# Changing a minibinder against a MafI family immunity protein

The target was a MafI family immunity protein from Enterobacteriaceae.

Target sequence: MDIKYKEIEAKLFELIDMLKTCFTQTELDEVIEFIKYNEYGLALDTVIDIIIEEDKKINNDILNMMIKLSNIMNLDSESLNKKMIAYIL

Starting binder sequence: MSEEEEREIRRILKERRRELQEKFREIDENGSVEERVREIRKAYRQIVLSAIRYLFEKYGGDEELTRIIRSGLFDFHEVAKERIEEVER

Structure prediction before any mutation:
């Protein structure tokens, strides 16, 4: 396993731990399943989608972890930030 | 993995991509743009996860299977992106 993928995986599980306050276990299990299949981008996308779909409210620590993950994966962090603004406590 | 197995996996992925496109046609056109985009993303996520789960169960998870799946999922992403762009137009 690439060292970069190990870092991404570890941060995704940190994010999952943070999300236990507002995600159901079923929602977290879907994210975990994508991680199991090495689909880390889809795992993060699933977190974003569920926040929007279920109108979850997240704190800045969660948002910062999501942005950090997006940057490590070379994804569009500006788009992520724009999508999440309405969901910040 | 044999050449024959890879061809079968790609055939299965193509079939699941057709299923995704059929699901997109079922989404209620009377919904708001936001509602329709959410339904597109939900269908995408569900069918992709179902397809990956099936392939991992059938062929066992390894780096070669992961590579083939990631390659095939590019087409899924493009189909979903095109559909979202159509809805947002």
């Amino acid at each position: 396993m690439d060292i970069k993928y190990k870092e991404i995986e570890a941060k995704l599980f940190e994010l999952i731990d943070m999300l236990k306050t507002c995600f159901t276990q079923t929602e977290l299990d879907e994210v975990i399943e994508f991680i199991k299949y090495n689909e880390y981008g889809l795992a993060l996308d699933t977190v974003i989608d569920i926040i929007i779909e279920e109108d979850k409210k997240i704190n800045n620590d969660i948002l910062n972890m999501m942005i950090k993950l997006s940057n490590i994966m070379n994804l569009d962090s500006e788009s992520l930030n724009k999508k999440m603004i309405a969901y910040i406590l | 993995m044999s050449e024959e197995e890879e061809r079968e996996i790609r055939r299965i992925l193509k079939e699941r991509r057709r299923e995704l496109q059929e699901k997109f046609r079922e989404i209620d056109e009377n919904g708001s743009v936001e509602e329709r985009v959410r339904e597109i993303r939900k269908a995408y996520r569900q069918i992709v996860l179902s397809a990956i789960r099936y392939l991992f169960e059938k062929y066992g998870g390894d780096e070669e299977l992961t590579r083939i799946i990631r390659s095939g999922l590019f087409d899924f992403h493009e189909v979903a992106k095109e559909r979202i762009e159509e809805v947002e137009r």

Every structure and binding outcome here was computed, not measured.

## R to M at position 38, F to Y at position 56

On the binder's second helix, R38 lay against target E53 and F56 against target Y37. Predicted binding with the two changes held, so the starting binder remained the working design. Both replacements kept the same partners, suggesting that position 38 did not need its charge.

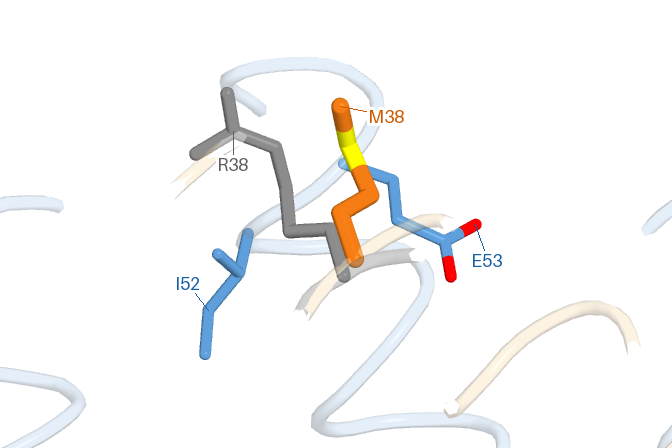
R to M at position 38 near target I52 and E53, with the old side chain gray, the new one orange and target residues blue. In every panel, a dashed line is a polar contact in that particular model; only those that persist from model to model count as bonds in the text.

## L to S at position 49, F to L at position 56

Binder L49, also on helix 2, touched target E33, F34 and Y37, while F56 touched Y37. The predicted binding outlook was strongly negative. L56 still reached target Y37, but S49 touched only F34, and neighboring contacts rearranged. A small polar serine probably covered this aromatic patch poorly.

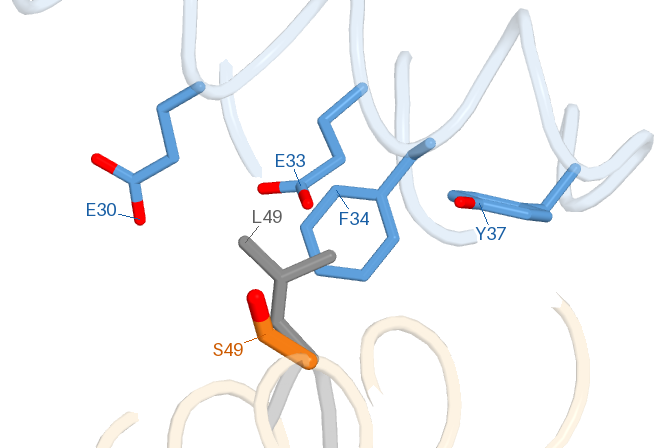
L to S at position 49 near target E30, E33, F34 and Y37.

## R to I at position 38, T to I at position 66

Binder R38 rested on target E53, and T66, on helix 3, grazed target N38. Predicted binding after these changes was stronger, and this mutant became the working design. I38 contacted target I52 as well as E53, and I66 settled against target N38. Closer nonpolar packing at either site may have helped.

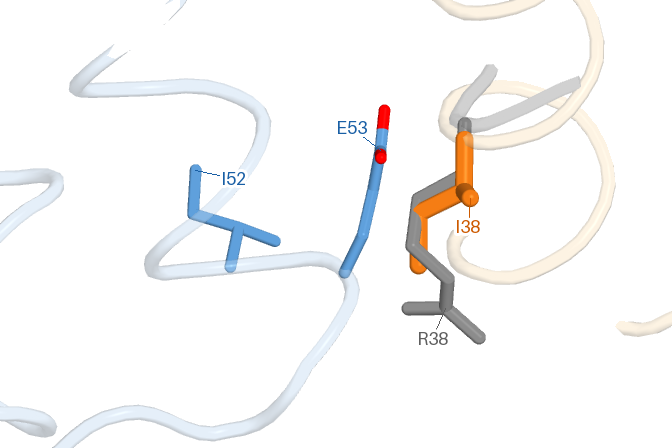
R to I at position 38 near target I52 and E53.

## K to E at position 42, F to M at position 56

On helix 2, binder K42 leaned on target E53 and F56 on target Y37. With both changes in place, the binder fell far below the working design in predicted binding. M56 kept its partner, but E42 put a negative charge beside target E53, and binder R41 now sat near the positive target K83. Repulsion was a plausible cause, as was losing the ring at 56.

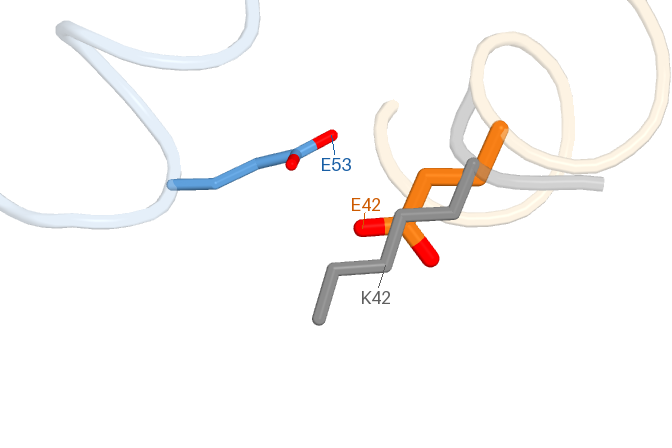
K to E at position 42 near target E53.

## R to L at position 45, I to S at position 66

Binder R45, on helix 2, formed salt bridges with target E30, D49 and E53 and touched T46 and D49. Binder I66 contacted target N38. Scoring the mutant suggested much poorer binding, and it could not be placed reliably on the target. Leucine cannot pair with an acidic cluster, a likely explanation, though the serine may have contributed.

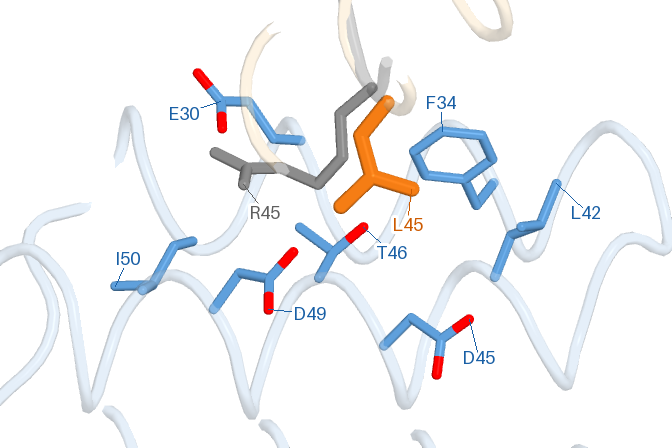
R to L at position 45 near target E30, F34, L42, D45, T46, D49 and I50.

## R to P at position 41, K to I at position 42

Binder R41 lay against target D49 and formed a salt bridge with it, while K42 touched target E53. Predicted binding with these changes worsened sharply, and no dependable bound structure emerged. Two positive charges had left an acidic surface, and proline, lacking a backbone NH, may have distorted helix 2.

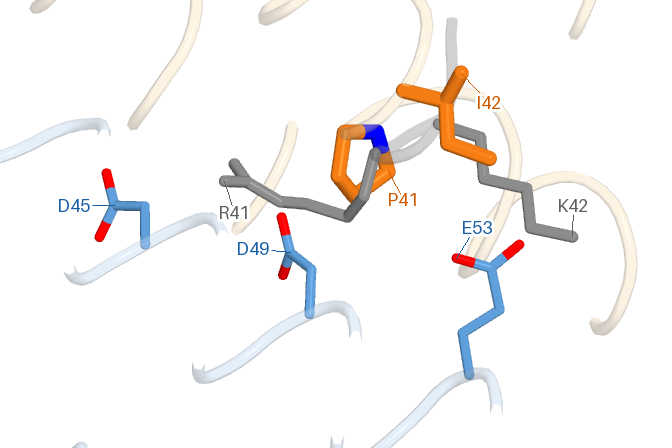
R to P at position 41 and K to I at position 42 near target D45, D49 and E53.

## R to D at position 41, L to P at position 49

Binder R41 paired with target D49, and L49 covered target E33, F34 and Y37. The computed outlook for binding was very unfavorable, with the binder's placement uncertain. Aspartate could have repelled target D49, and proline could have disrupted the helix.

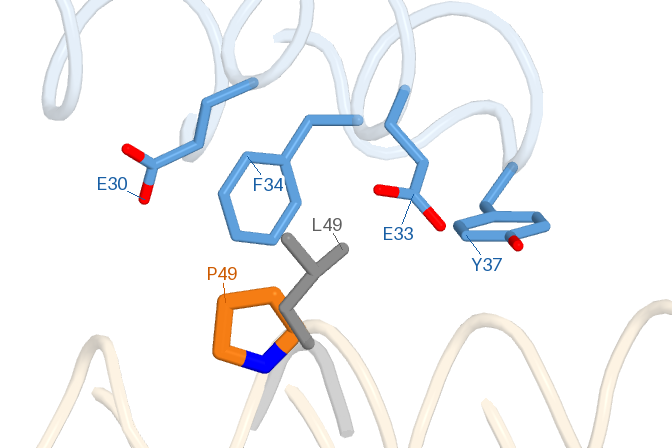
L to P at position 49 near target E30, E33, F34 and Y37, with the mutant laid onto the earlier design's pose.

## I to V at position 66, R to Q at position 70

On helix 3, binder I66 touched target N38, and R70 hydrogen-bonded to that loop residue's backbone. Predicted binding afterward was about the same, and the working design stayed. V66 only brushed target N38, and Q70 brushed N38 and E39. The backbone hydrogen bond appeared dispensable.

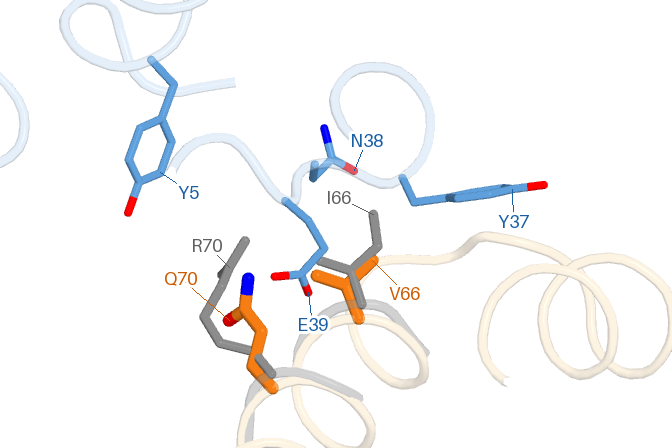
R to Q at position 70 and I to V at position 66 near target Y5, Y37, N38 and E39.

## I to V at position 38, F to P at position 56

Binder I38 contacted target I52 and E53, and F56 contacted target Y37. With these changes, the binder was predicted to underperform the working design badly. V38 scarcely reached target E53. P56 still touched target Y37, but binder L49 lost that contact and R53 lost its salt bridge to target E33. Proline may have shifted helix 2.

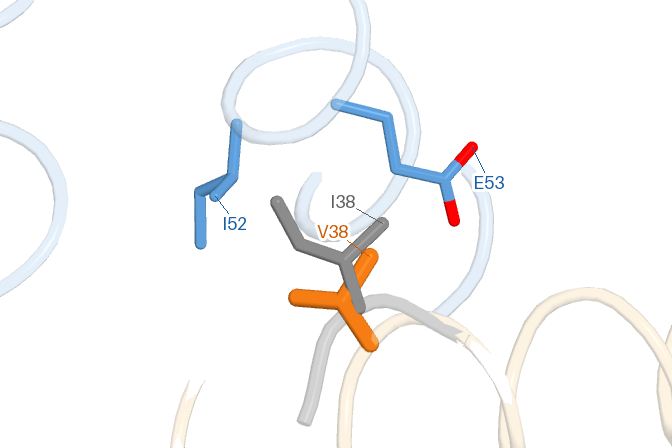
I to V at position 38 near target I52 and E53.

## R to N at position 45, L to H at position 49

Binder R45 bridged target E30, D49 and E53, while L49 lay over target E33, F34 and Y37. Scoring pointed to far poorer binding, with no trustworthy arrangement of the complex. Asparagine lacks arginine's reach and charge, and histidine is more polar than leucine, so both sites probably suffered.

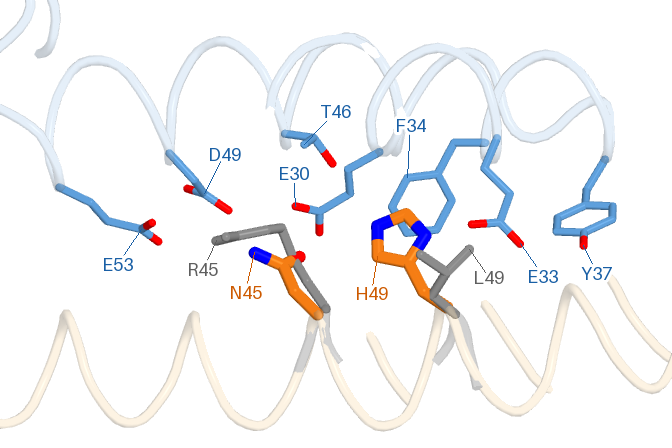
R to N at position 45 and L to H at position 49 near target E30, E33, F34, Y37, T46, D49 and E53, with the mutant laid onto the earlier design's pose.

## I to M at position 52, R to E at position 70

Binder I52, on helix 2, touched target Y37, and R70 bonded to the backbone of target N38. Predicted binding with this pair worsened. M52 kept its partner, but E70 made no lasting contact and binder R53 slipped off target Y37. Flexible methionine may have supported the packing less well, or glutamate may have been unwelcome near target E39.

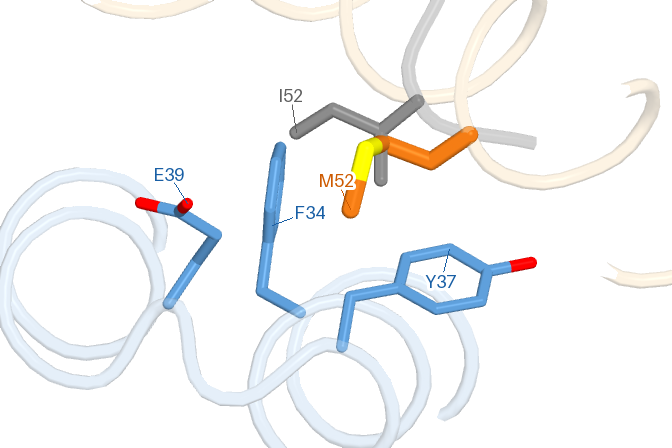
I to M at position 52 near target F34, Y37 and E39.

## L to M at position 49, L to A at position 73

Binder L49 contacted target E33, F34 and Y37, while L73, on helix 3, lightly touched target E39 and L42. The predicted binding outlook was markedly negative. M49 kept the same partners, whereas A73 lost touch with the target. These modest differences did not explain so large a drop.

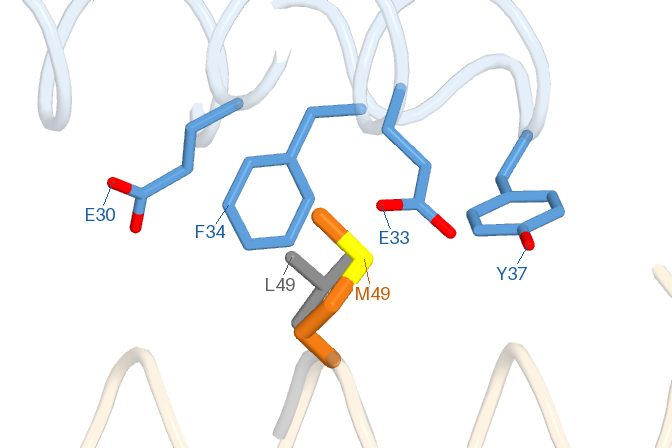
L to M at position 49 near target E30, E33, F34 and Y37.

## I to M at position 52, R to T at position 70

Binder I52 rested on target Y37, and R70 bonded to the backbone of target N38. Predicted binding after these changes was much weaker, even though M52 added contact with target E39 and T70 hydrogen-bonded to it. Binder R53 again left target Y37. Both M52 mutants shared that loss, casting suspicion on methionine without isolating it.

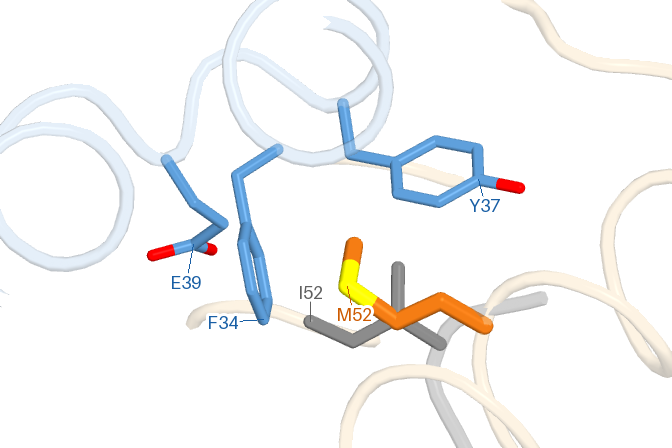
I to M at position 52 near target F34, Y37 and E39.

## Y to F at position 44, F to Y at position 56

On helix 2, binder Y44 lay against target L42 and F56 against target Y37. With both changes in place, the binder outperformed the working design in predicted binding and replaced it.

F44 stayed on target L42. Y56 kept its packing and added hydrogen bonds to target N38 and the backbone of Y37. Binder R70 also bonded to target Y5, and binder H77 reached target L42. Plausibly, a hydroxyl suited the polar loop edge better than the leucine surface. However, Y56 had brought no predicted gain alongside M38, so it could not take sole credit.

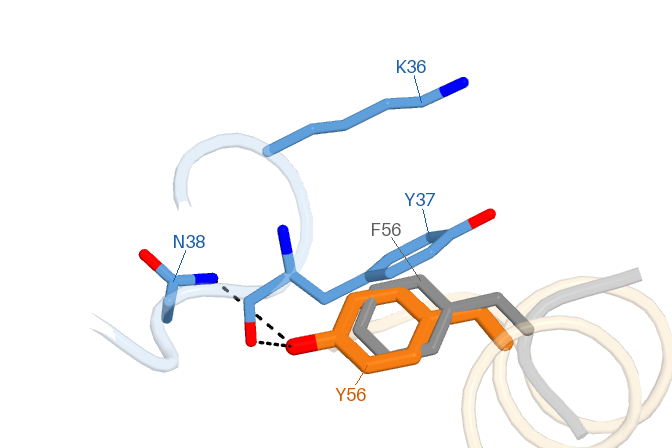
F to Y at position 56 near target K36, Y37 and N38.

## L to F at position 49, I to A at position 52

Binder L49 touched target E33, F34 and Y37, and I52 also touched Y37. Scoring these changes suggested much poorer binding. F49 exchanged target Y37 for E30, A52 only skimmed F34 and Y37, and binder R53 lost Y37 too. Uncovering that tyrosine probably outweighed the contacts gained nearby.

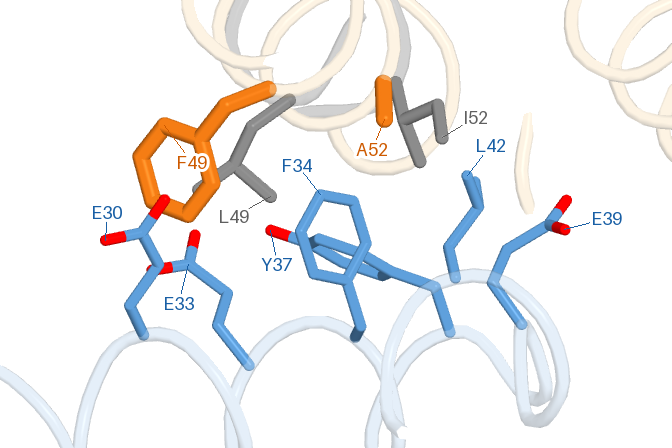
L to F at position 49 and I to A at position 52 near target E30, E33, F34, Y37, E39 and L42.

## I to N at position 38, R to N at position 70

Binder I38 touched target E53, while R70 hydrogen-bonded to target Y5 and the backbone of N38. Predicted binding with the asparagines held, and the working design was kept. Binder N38 still met target E53, N70 merely grazed target E39, and binder H77 left target L42. Neither isoleucine at 38 nor the bonds from 70 seemed essential.

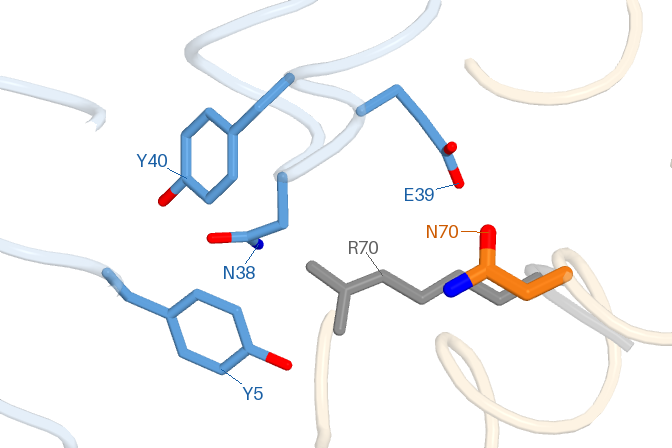
R to N at position 70 near target Y5, N38, E39 and Y40.

## R to Y at position 70, L to K at position 73

Binder R70 bonded to target Y5 and N38, and L73 now lay against target E39. The modelled binding outlook was strongly negative. Neither replacement held a contact, and binder I66 came off target N38. Since glutamine and asparagine had been tolerated at 70, tyrosine's bulk or the loss of L73 may have unsettled helix 3.

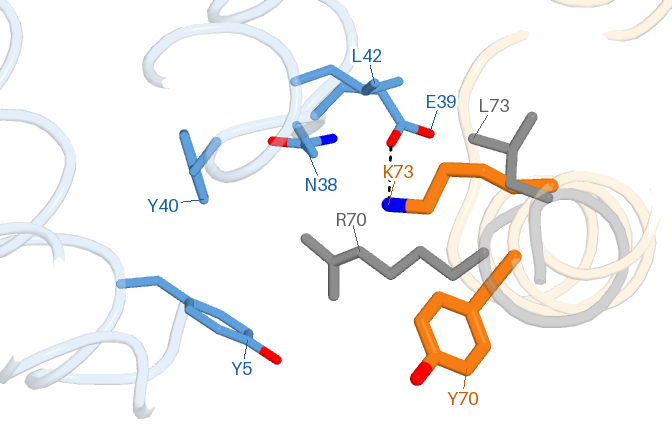
R to Y at position 70 and L to K at position 73 near target Y5, N38, E39, Y40 and L42.

## R to F at position 41, I to A at position 69

Binder R41 paired with target D49, and I69, on helix 3, brushed target E39. Predicted binding afterward was far weaker. F41 made only glancing contact with target D49 and E53, and A69 lost its partner. Binder R70 gained a salt bridge to target E39, but Y56 lost its hydrogen bonds. Removing the charge at 41 probably hurt, as may have shrinking residue 69.

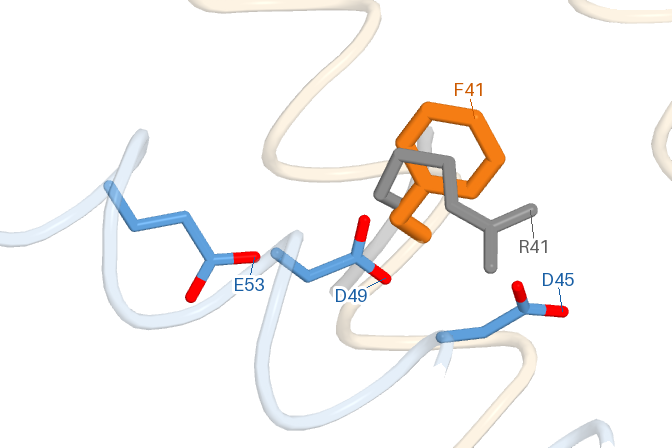
R to F at position 41 near target D45, D49 and E53.

## The final design

The best design carried R to I at position 38, Y to F at position 44, F to Y at position 56 and T to I at position 66. Its predicted binding was far better than the starting binder's, with a confidently modelled interface.

Final sequence: MSEEEEREIRRILKERRRELQEKFREIDENGSVEERVIEIRKAFRQIVLSAIRYLYEKYGGDEELIRIIRSGLFDFHEVAKERIEEVER

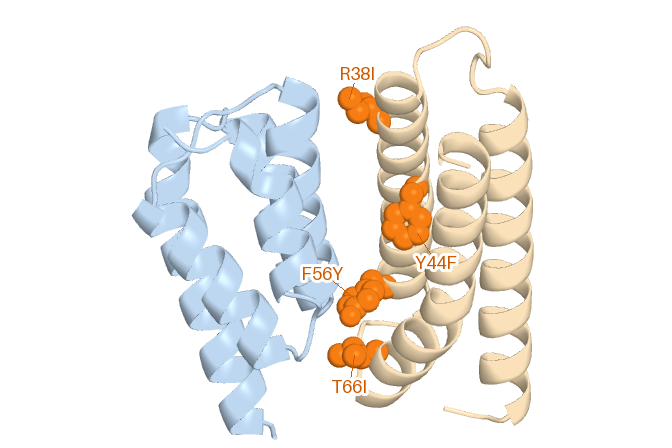
The whole final complex, with the target pale blue, the binder pale orange and side chains that differ from the start as orange spheres.

## What this target wants from a binder

Changes always came in pairs, so individual preferences were inferred. The predictions favored positive side chains along helix 2: R41 facing target D49, K42 beside target E53, and R45 bridging target E30, D49 and E53. Binder R53, never varied, paired with target E33.

They also favored branched nonpolar side chains, L49 and I52, against target Y37, with L49 covering F34 as well. Aromatic rings suited positions 44 and 56, best as F44 on target L42 together with Y56 bonding to target Y37 and N38. On helix 3, they favored I or V at 66 and keeping I69 and L73. Positions 38 and 70 were more forgiving, accepting M, I or N and R, Q or N, respectively.

The predictions argued against prolines in helix 2, neutral or acidic replacements facing the target's acidic cluster, and changes that uncovered target Y37.